Tuning a nanobody against UPF0235 protein MSMEG_3845

The surface this nanobody covers on UPF0235 protein MSMEG_3845, from Mycolicibacterium smegmatis, takes in the first strand, parts of nearby strands and loops, and the end of a helix. The starting design meets it with CDR3. All structures and outcomes here are computed predictions, and none comes from an experiment.

Target sequence: MSETVVVRVKPGSRKGPLVETADDGTLTIYVQERAVDGKANAAVTKLLAAHLGVPPSRVELASGATARLKRFRIS

Starting nanobody: QVQLQESGGGLVQAGGSLRLSCAASGRFSSISKMGWYRQAPGKERELVATITSGGRTKYADSVRGRFTIARDNAKNTVYLQMNSLNPEDTAVYYCNAILVNSEYGALMEYWGQGTQVTVSS

Predicted complex (target, then binder):
């Protein structure tokens, strides 16, 4: 049984690496890596896993590769 | 562990009615939105109806006027009253919830296992 976290990603940001939690629980993840390659998603996965307290191997992008809101599966 | 448990599906004659229920259980602090999606064999899953914690509803055009979504926040349960059913409504109906999981402290999306609705002509 898997769970899905909803994340807003801000690539190419000098604020990164940073995770913020909005009042509604939405995570916003800032990374310096730009969106044009897979490095941004890898950086986000690492930060997200650390924030949630799970190994990175349990976290993968499920949908929204090009969207503002992305869904990551936790296995 | 958060779970969504659906009930109320089954076989019904065209023109008939069914009421679906979905209860959320587990470790969560709030549920911002609940809803129903459906998927017929060989087709993409489609939105049927959603309802926010504040009571704002949204319906697919194909069900507007026939289906009513309602929410009991105290019981963490969403209902779908389905009236004037026709064979095109035949599908597996999935409960969906957007909620804050208490263990992660993060907004999460959950799906039920689905309940079959079959409308005979």
């Amino acid at each position: 049984m898997s769970e899905t976290v909803v994340v807003r990603v801000k690539p190419g940001s000098r604020k990164g690496p940073l995770v913020e939690t909005a009042d509604d629980g939405t995570l916003t993840i800032y990374v310096q890596e730009r969106a044009v390659d897979g490095k941004a998603n890898a950086a986000v996965t690492k930060l997200l896993a650390a924030h949630l307290g799970v190994p990175p191997s349990r976290v993968e992008l499920a949908s929204g590769a090009t969207a503002r809101l992305k869904r990551f599966r936790i296995s | 562990q958060v779970q969504l448990q659906e009930s109320g599906g089954g076989l019904v004659q065209a023109g008939g009615s069914l009421r679906l229920s979905c209860a959320a259980s587990g470790r969560f602090s709030s549920i911002s939105k609940m809803g129903w999606y459906r998927q017929a064999p060989g087709k993409e899953r489609e939105l049927v109806a959603t309802i926010t914690s504040g009571g704002r509803t949204k319906y697919a055009d194909s069900v507007r006027g026939r289906f009513t979504i309602a929410r009991d926040n105290a019981k963490n349960t969403v209902y779908l009253q389905m009236n004037s059913l026709n064979p095109e409504d035949t599908a597996v109906y999935y409960c969906n919830a957007i909620l804050v999981n208490s263990e992660y402290g993060a907004l999460m999306e959950y799906w039920g296992q689905g309940t079959q609705v079959t409308v005979s002509s």

Residues are numbered sequentially along each chain, not by an antibody scheme. Each mutant is built from, and compared with, the current lead.

1. Would G105K loosen the predicted grip on the target? Result: No, it should tighten. The binder's Gly105 only grazes the target's Thr21 and Gly25. With lysine there, both it and the neighboring Tyr104 make backbone hydrogen bonds to the target's helix residue His51. Replacing flexible glycine may steady this stretch of CDR3. The mutant becomes the current lead.

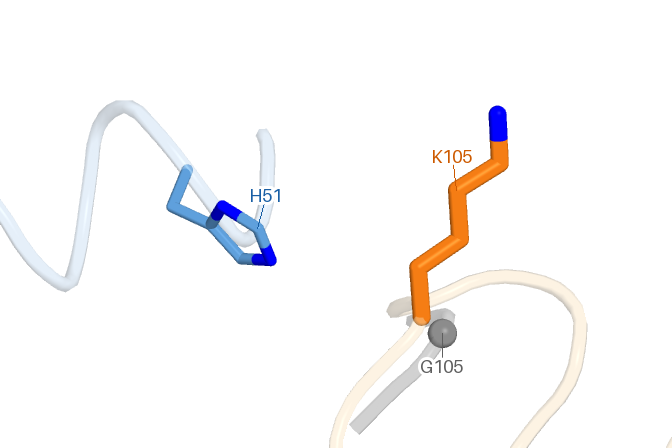
G105K beside the target's His51, with the old side chain gray, the new one orange and target residues blue. Dashes in these pictures mark polar contacts in a single prediction; a bond that most other predictions lack is treated as absent in the text.

2. Would the binder do better or worse after Y104K with L107V? Result: Much worse, by prediction. Lys104 forms a salt bridge with the target's Glu3 and still touches Leu52, but gives up tyrosine's contacts with Ile74 and His51. Val107 keeps a backbone bond to the target's Val6 and loses the one to Gly25. Some added packing does not compensate, and neither swap can be blamed alone.

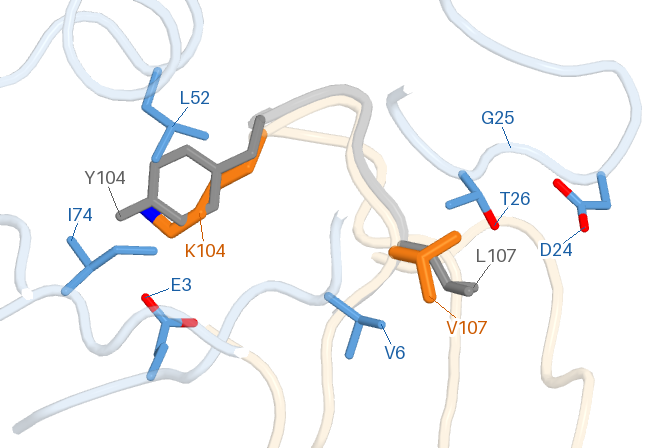
Y104K and L107V among target residues including Glu3, Val6, Gly25, Leu52 and Ile74.

3. Does A106D damage modelled binding? Result: It does, severely. The binder's Ala106 rests against the target's Leu27, whereas the aspartate mutant finds no reliable pose. A snug, greasy spot probably cannot accept a larger, charged group.

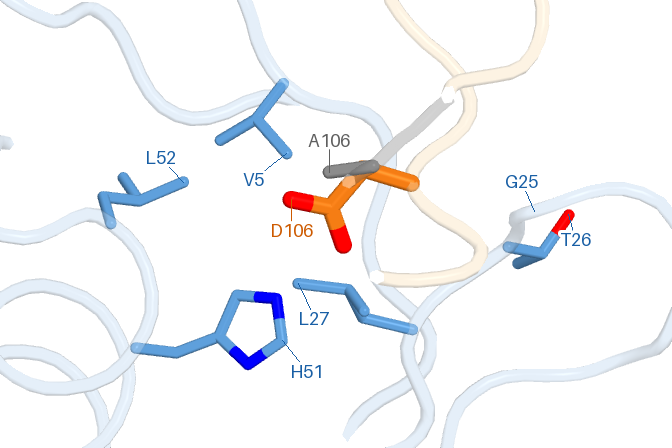
A106D laid onto the earlier design's pose, near the target's Val5, Leu27, His51 and Leu52.

4. Any binding penalty from K105R? Result: None is predicted, and no bonus either. Arginine keeps the backbone bond to the target's His51, as suits a contact that does not use the side chain's tip. Lysine stays.

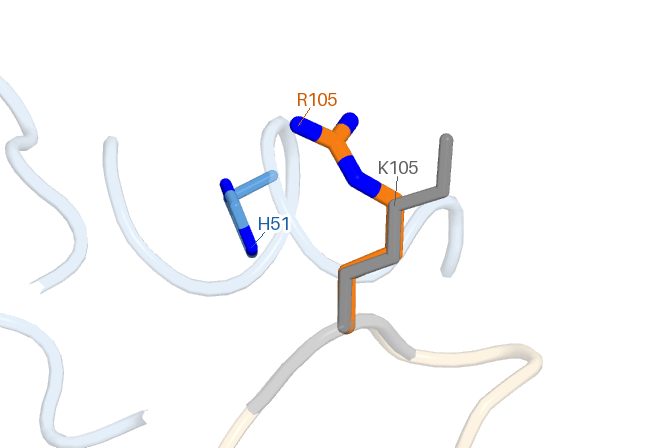
K105R beside the target's His51.

5. Would a K33R mutant lose its hold? Result: No, the computed hold is about the same. Neither lysine nor arginine at this CDR1 position makes lasting contact with the target, so the current lead is kept.

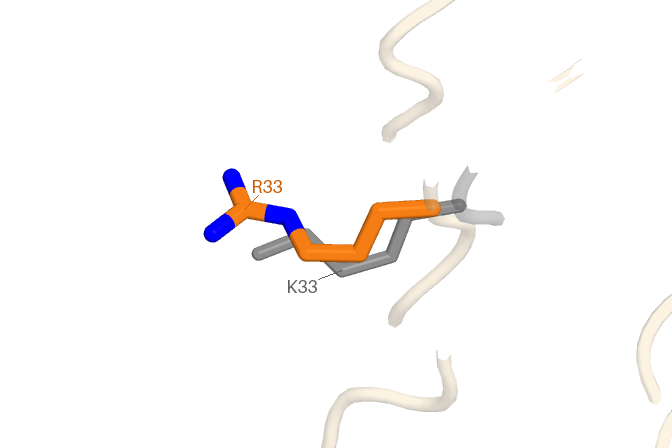
K33R, with no target residue close enough to draw.

6. Is binding expected to be better or worse after L107D? Result: Worse. The binder's Asp107 gains a hydrogen bond to the target's Thr26 and keeps the backbone bond to Val6, but loses both the bond and the packing with Gly25. Tyr104 also stops packing against the target's Glu3. A short, charged side chain seems a poor substitute for leucine's nonpolar bulk.

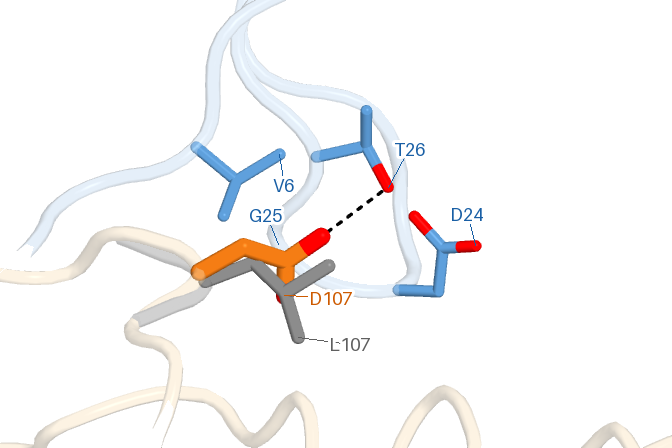
L107D near the target's Val6, Asp24, Gly25 and Thr26.

7. Does L107I harm predicted binding? Result: It does, and by a lot. The binder's Ile107 packs against the target's Gly25 and Thr26 and still pairs with Val6, but the backbone bond to Gly25 disappears. Isoleucine is as greasy as leucine, so shape may be the issue: it branches right beside the backbone, as valine does.

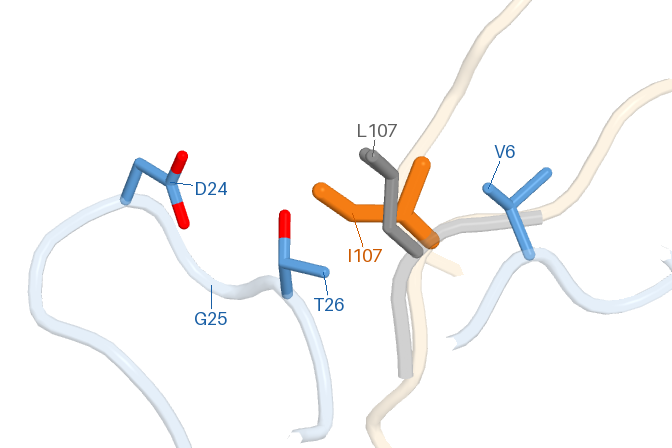
L107I near the target's Val6, Asp24, Gly25 and Thr26.

8. Is there a cost to N101Y? Result: Yes, a heavy predicted penalty. The binder's Asn101, hydrogen-bonded to the target's Glu3 at the start, only brushes it in the current lead. Yet with tyrosine there, no dependable pose emerges. So faint a contact does not explain the loss; perhaps asparagine helps shape CDR3.

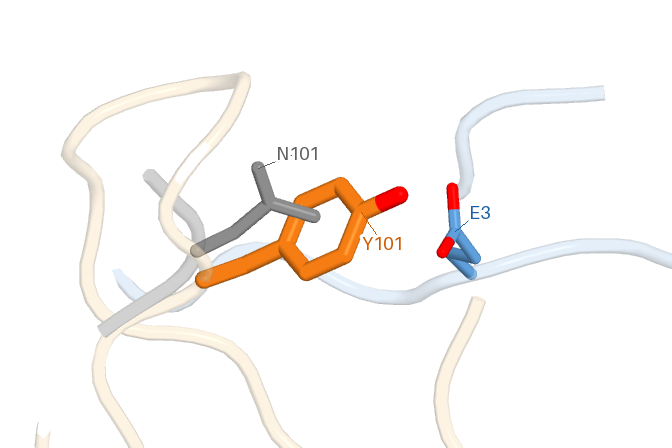
N101Y near the target's Glu3.

9. Would K105L together with L107M weaken the grip? Result: No, the modelled grip holds about level. The binder's Leu105 keeps the backbone bond to the target's His51, suggesting that positive charge is unnecessary there. Met107 still pairs with the target's Val6 and packs against Gly25, though its backbone bond to Gly25 is gone. Losing that bond is therefore unlikely to be the whole story for isoleucine. The current lead stands.

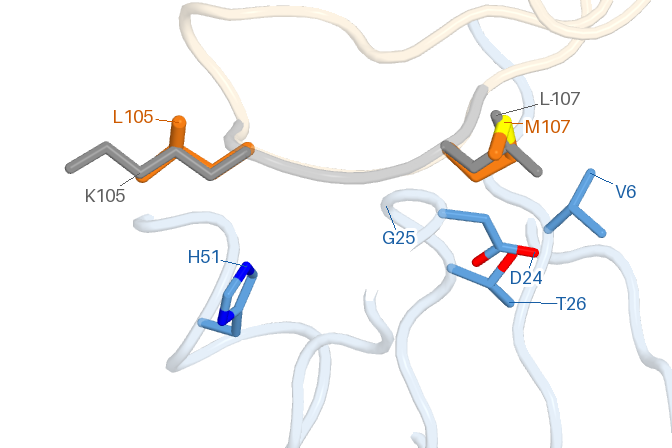
K105L and L107M with the target's Val6, Gly25, Thr26 and His51.

10. Would the nanobody hold on more or less tightly after N101D with E109N? Result: Far less tightly, the prediction says. In the current lead, the binder's Glu109 pairs its backbone with the target's Thr4 and forms a salt bridge with Arg71. The mutant has no trustworthy pose. It removes the bridging charge and may put an acid near the target's acidic Glu3, but the two effects cannot be separated here.

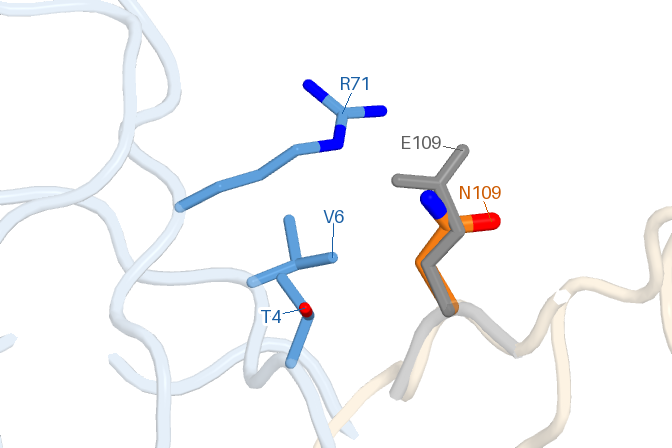
E109N laid onto the earlier design's pose, near the target's Thr4, Val6 and Arg71.

11. Does Y104L hurt the interaction? Result: It does; predicted binding suffers. The binder's Tyr104 hydrogen-bonds to the target's Glu3 and packs against Glu3, Leu52 and Ile74, while leucine only skims Glu3, His51 and Leu52. Asn101 regains its bond to Glu3, but Leu107 loses its packing against Gly25. The site appears to favor a broad ring with a polar tip.

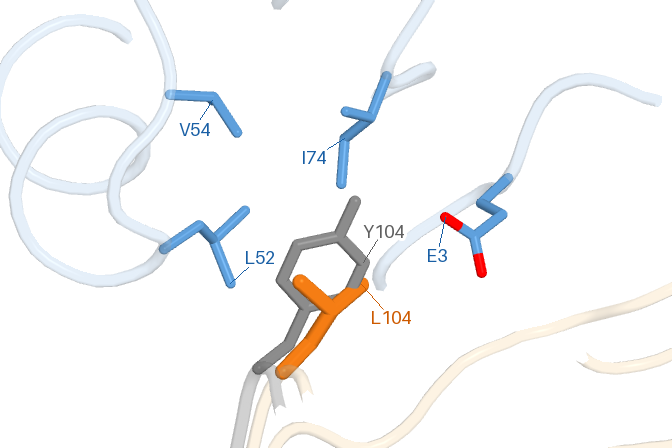
Y104L with the target's Glu3, Leu52, Val54 and Ile74.

12. Any penalty for combining Y104L with Y110I? Result: Yes, a large one in the model. The binder's Leu104 now just grazes the target's Leu52, and Lys105 loses its bond to His51. Ile110 packs against the target's Glu3 but has no hydroxyl to bond with it. The drop exceeds that for Y104L alone, suggesting that Tyr110 matters too.

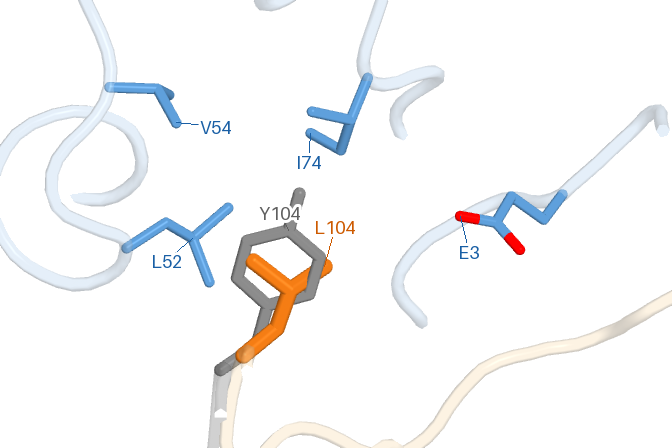
Y104L in the double mutant, with the target's Glu3, Leu52, Val54 and Ile74.

13. Would S32N slacken the binder's hold? Result: No, a firmer hold is predicted. Ser32, in CDR1, has no stable contact with the target, whereas asparagine hydrogen-bonds to the backbone of the target's loop residue Asp24. Its longer side chain probably spans a gap that serine cannot, adding an anchor outside CDR3. This mutant is now the current lead.

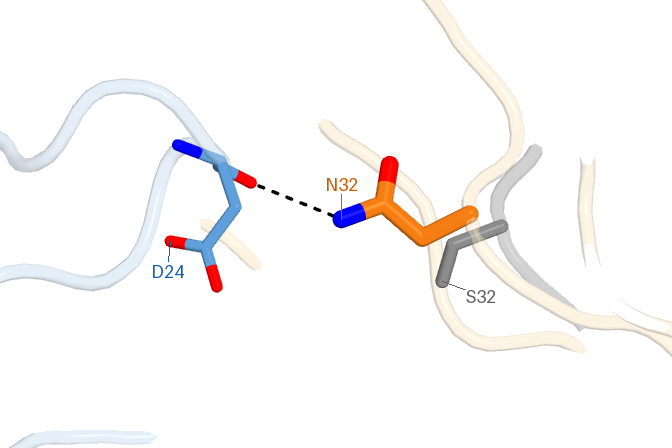
S32N beside the target's Asp24.

14. Better or worse after Y110R? Result: Computed binding is much worse. The binder's Tyr110 both bonds to and packs against the target's Glu3. Arginine looks like a natural partner for an acid, yet it makes only glancing contact with Ser2 and Glu3, and Tyr104 loses its own Glu3 packing. A well-placed ring seems to count for more than opposite charge.

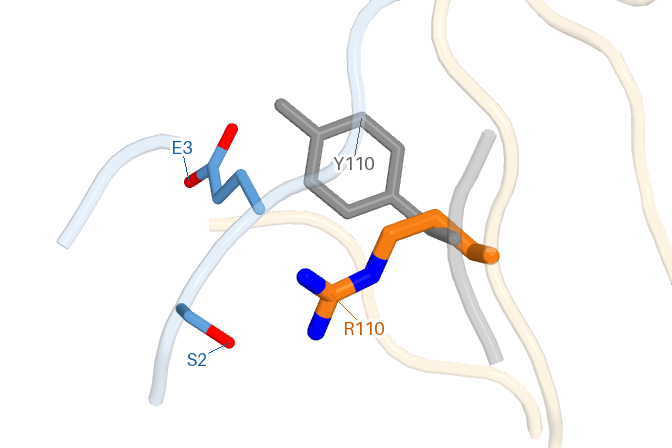
Y110R near the target's Ser2 and Glu3.

15. Does S29T plus I98L damage binding? Result: It doesn't; predicted binding improves. Position 29 in CDR1 has no steady target contact as serine or threonine. In CDR3, Leu98 lightly touches the target's Val6, where isoleucine had no lasting contact. That hardly explains the gain, and neither swap can claim it alone. Both enter the current lead.

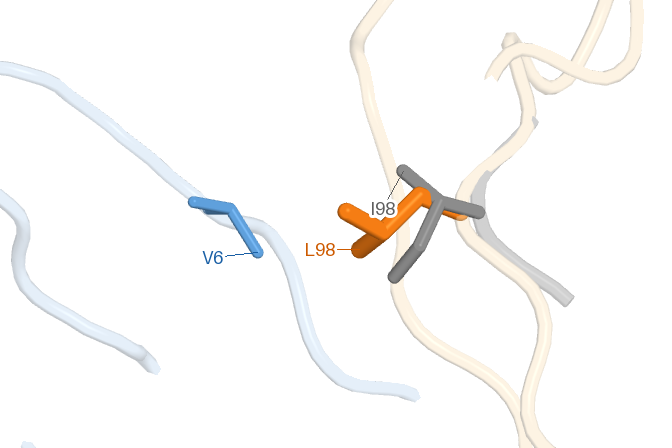
I98L near the target's Val6.

16. Is there a penalty for L107I in this new background? Result: Yes, binding is expected to weaken. The binder's Leu107 now packs against the target's Val6 and Thr26. Isoleucine trades the Val6 packing for Gly25 and again loses the backbone bond to Gly25. The drop is smaller than before, but still fits a dislike of branching beside the backbone.

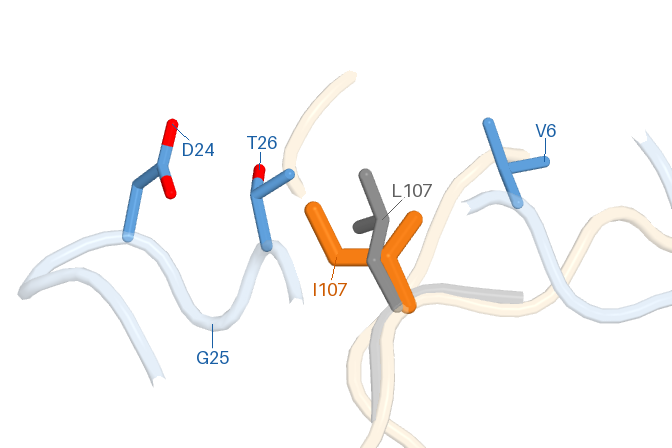
L107I in the updated lead, near the target's Val6, Asp24, Gly25 and Thr26.

17. Would L98N with E109N loosen the grip? Result: Yes, the predicted grip loosens. The binder's Asn98 loses the light touch on the target's Val6. Asn109 keeps the backbone bond to Thr4 but loses the salt bridge and packing with Arg71. Elsewhere, Leu107 gains packing against Gly25 but loses its bond to Val6, while Tyr104 slips off Ile74 and Met108 off Thr4. The lost charge is a plausible cause, though the swaps are not separated.

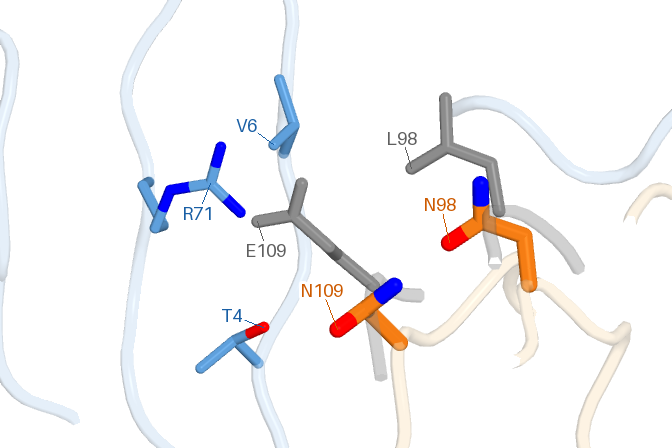
L98N and E109N with the target's Thr4, Val6 and Arg71.

The best design overall is mutant 15, carrying S29T, S32N, I98L and G105K. It is predicted to bind far better than the starting nanobody, with a confidently modelled interface.

Final nanobody: QVQLQESGGGLVQAGGSLRLSCAASGRFTSINKMGWYRQAPGKERELVATITSGGRTKYADSVRGRFTIARDNAKNTVYLQMNSLNPEDTAVYYCNALLVNSEYKALMEYWGQGTQVTVSS

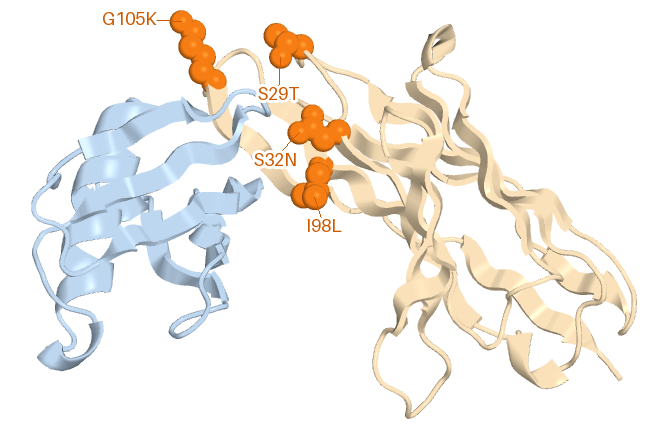
The final complex, with the target pale blue, the binder pale orange and side chains that differ from the start as orange spheres.

So what does this target want? The predictions favor a CDR3 that pairs backbone to backbone with it, through binder positions 107 and 109 onto the target's Val6, Gly25 and Thr4, with Met108 packed along the first strand. They favor tyrosines at binder positions 104 and 110 around the target's Glu3, a small nonpolar residue at 106 against Leu27, and leucine, or possibly methionine, at 107. Glutamate at 109 looks worth keeping for Arg71, though it was never changed alone. Position 105 seems to want something other than glycine for its backbone bond to His51, and asparagine at 32 adds a hold on Asp24. Thr29 and Leu98 are supported only as a pair.

The predictions argue against aspartate at binder positions 106 or 107, branching beside the backbone at 107, replacing Asn101, and trading either tyrosine for an aliphatic or positively charged side chain.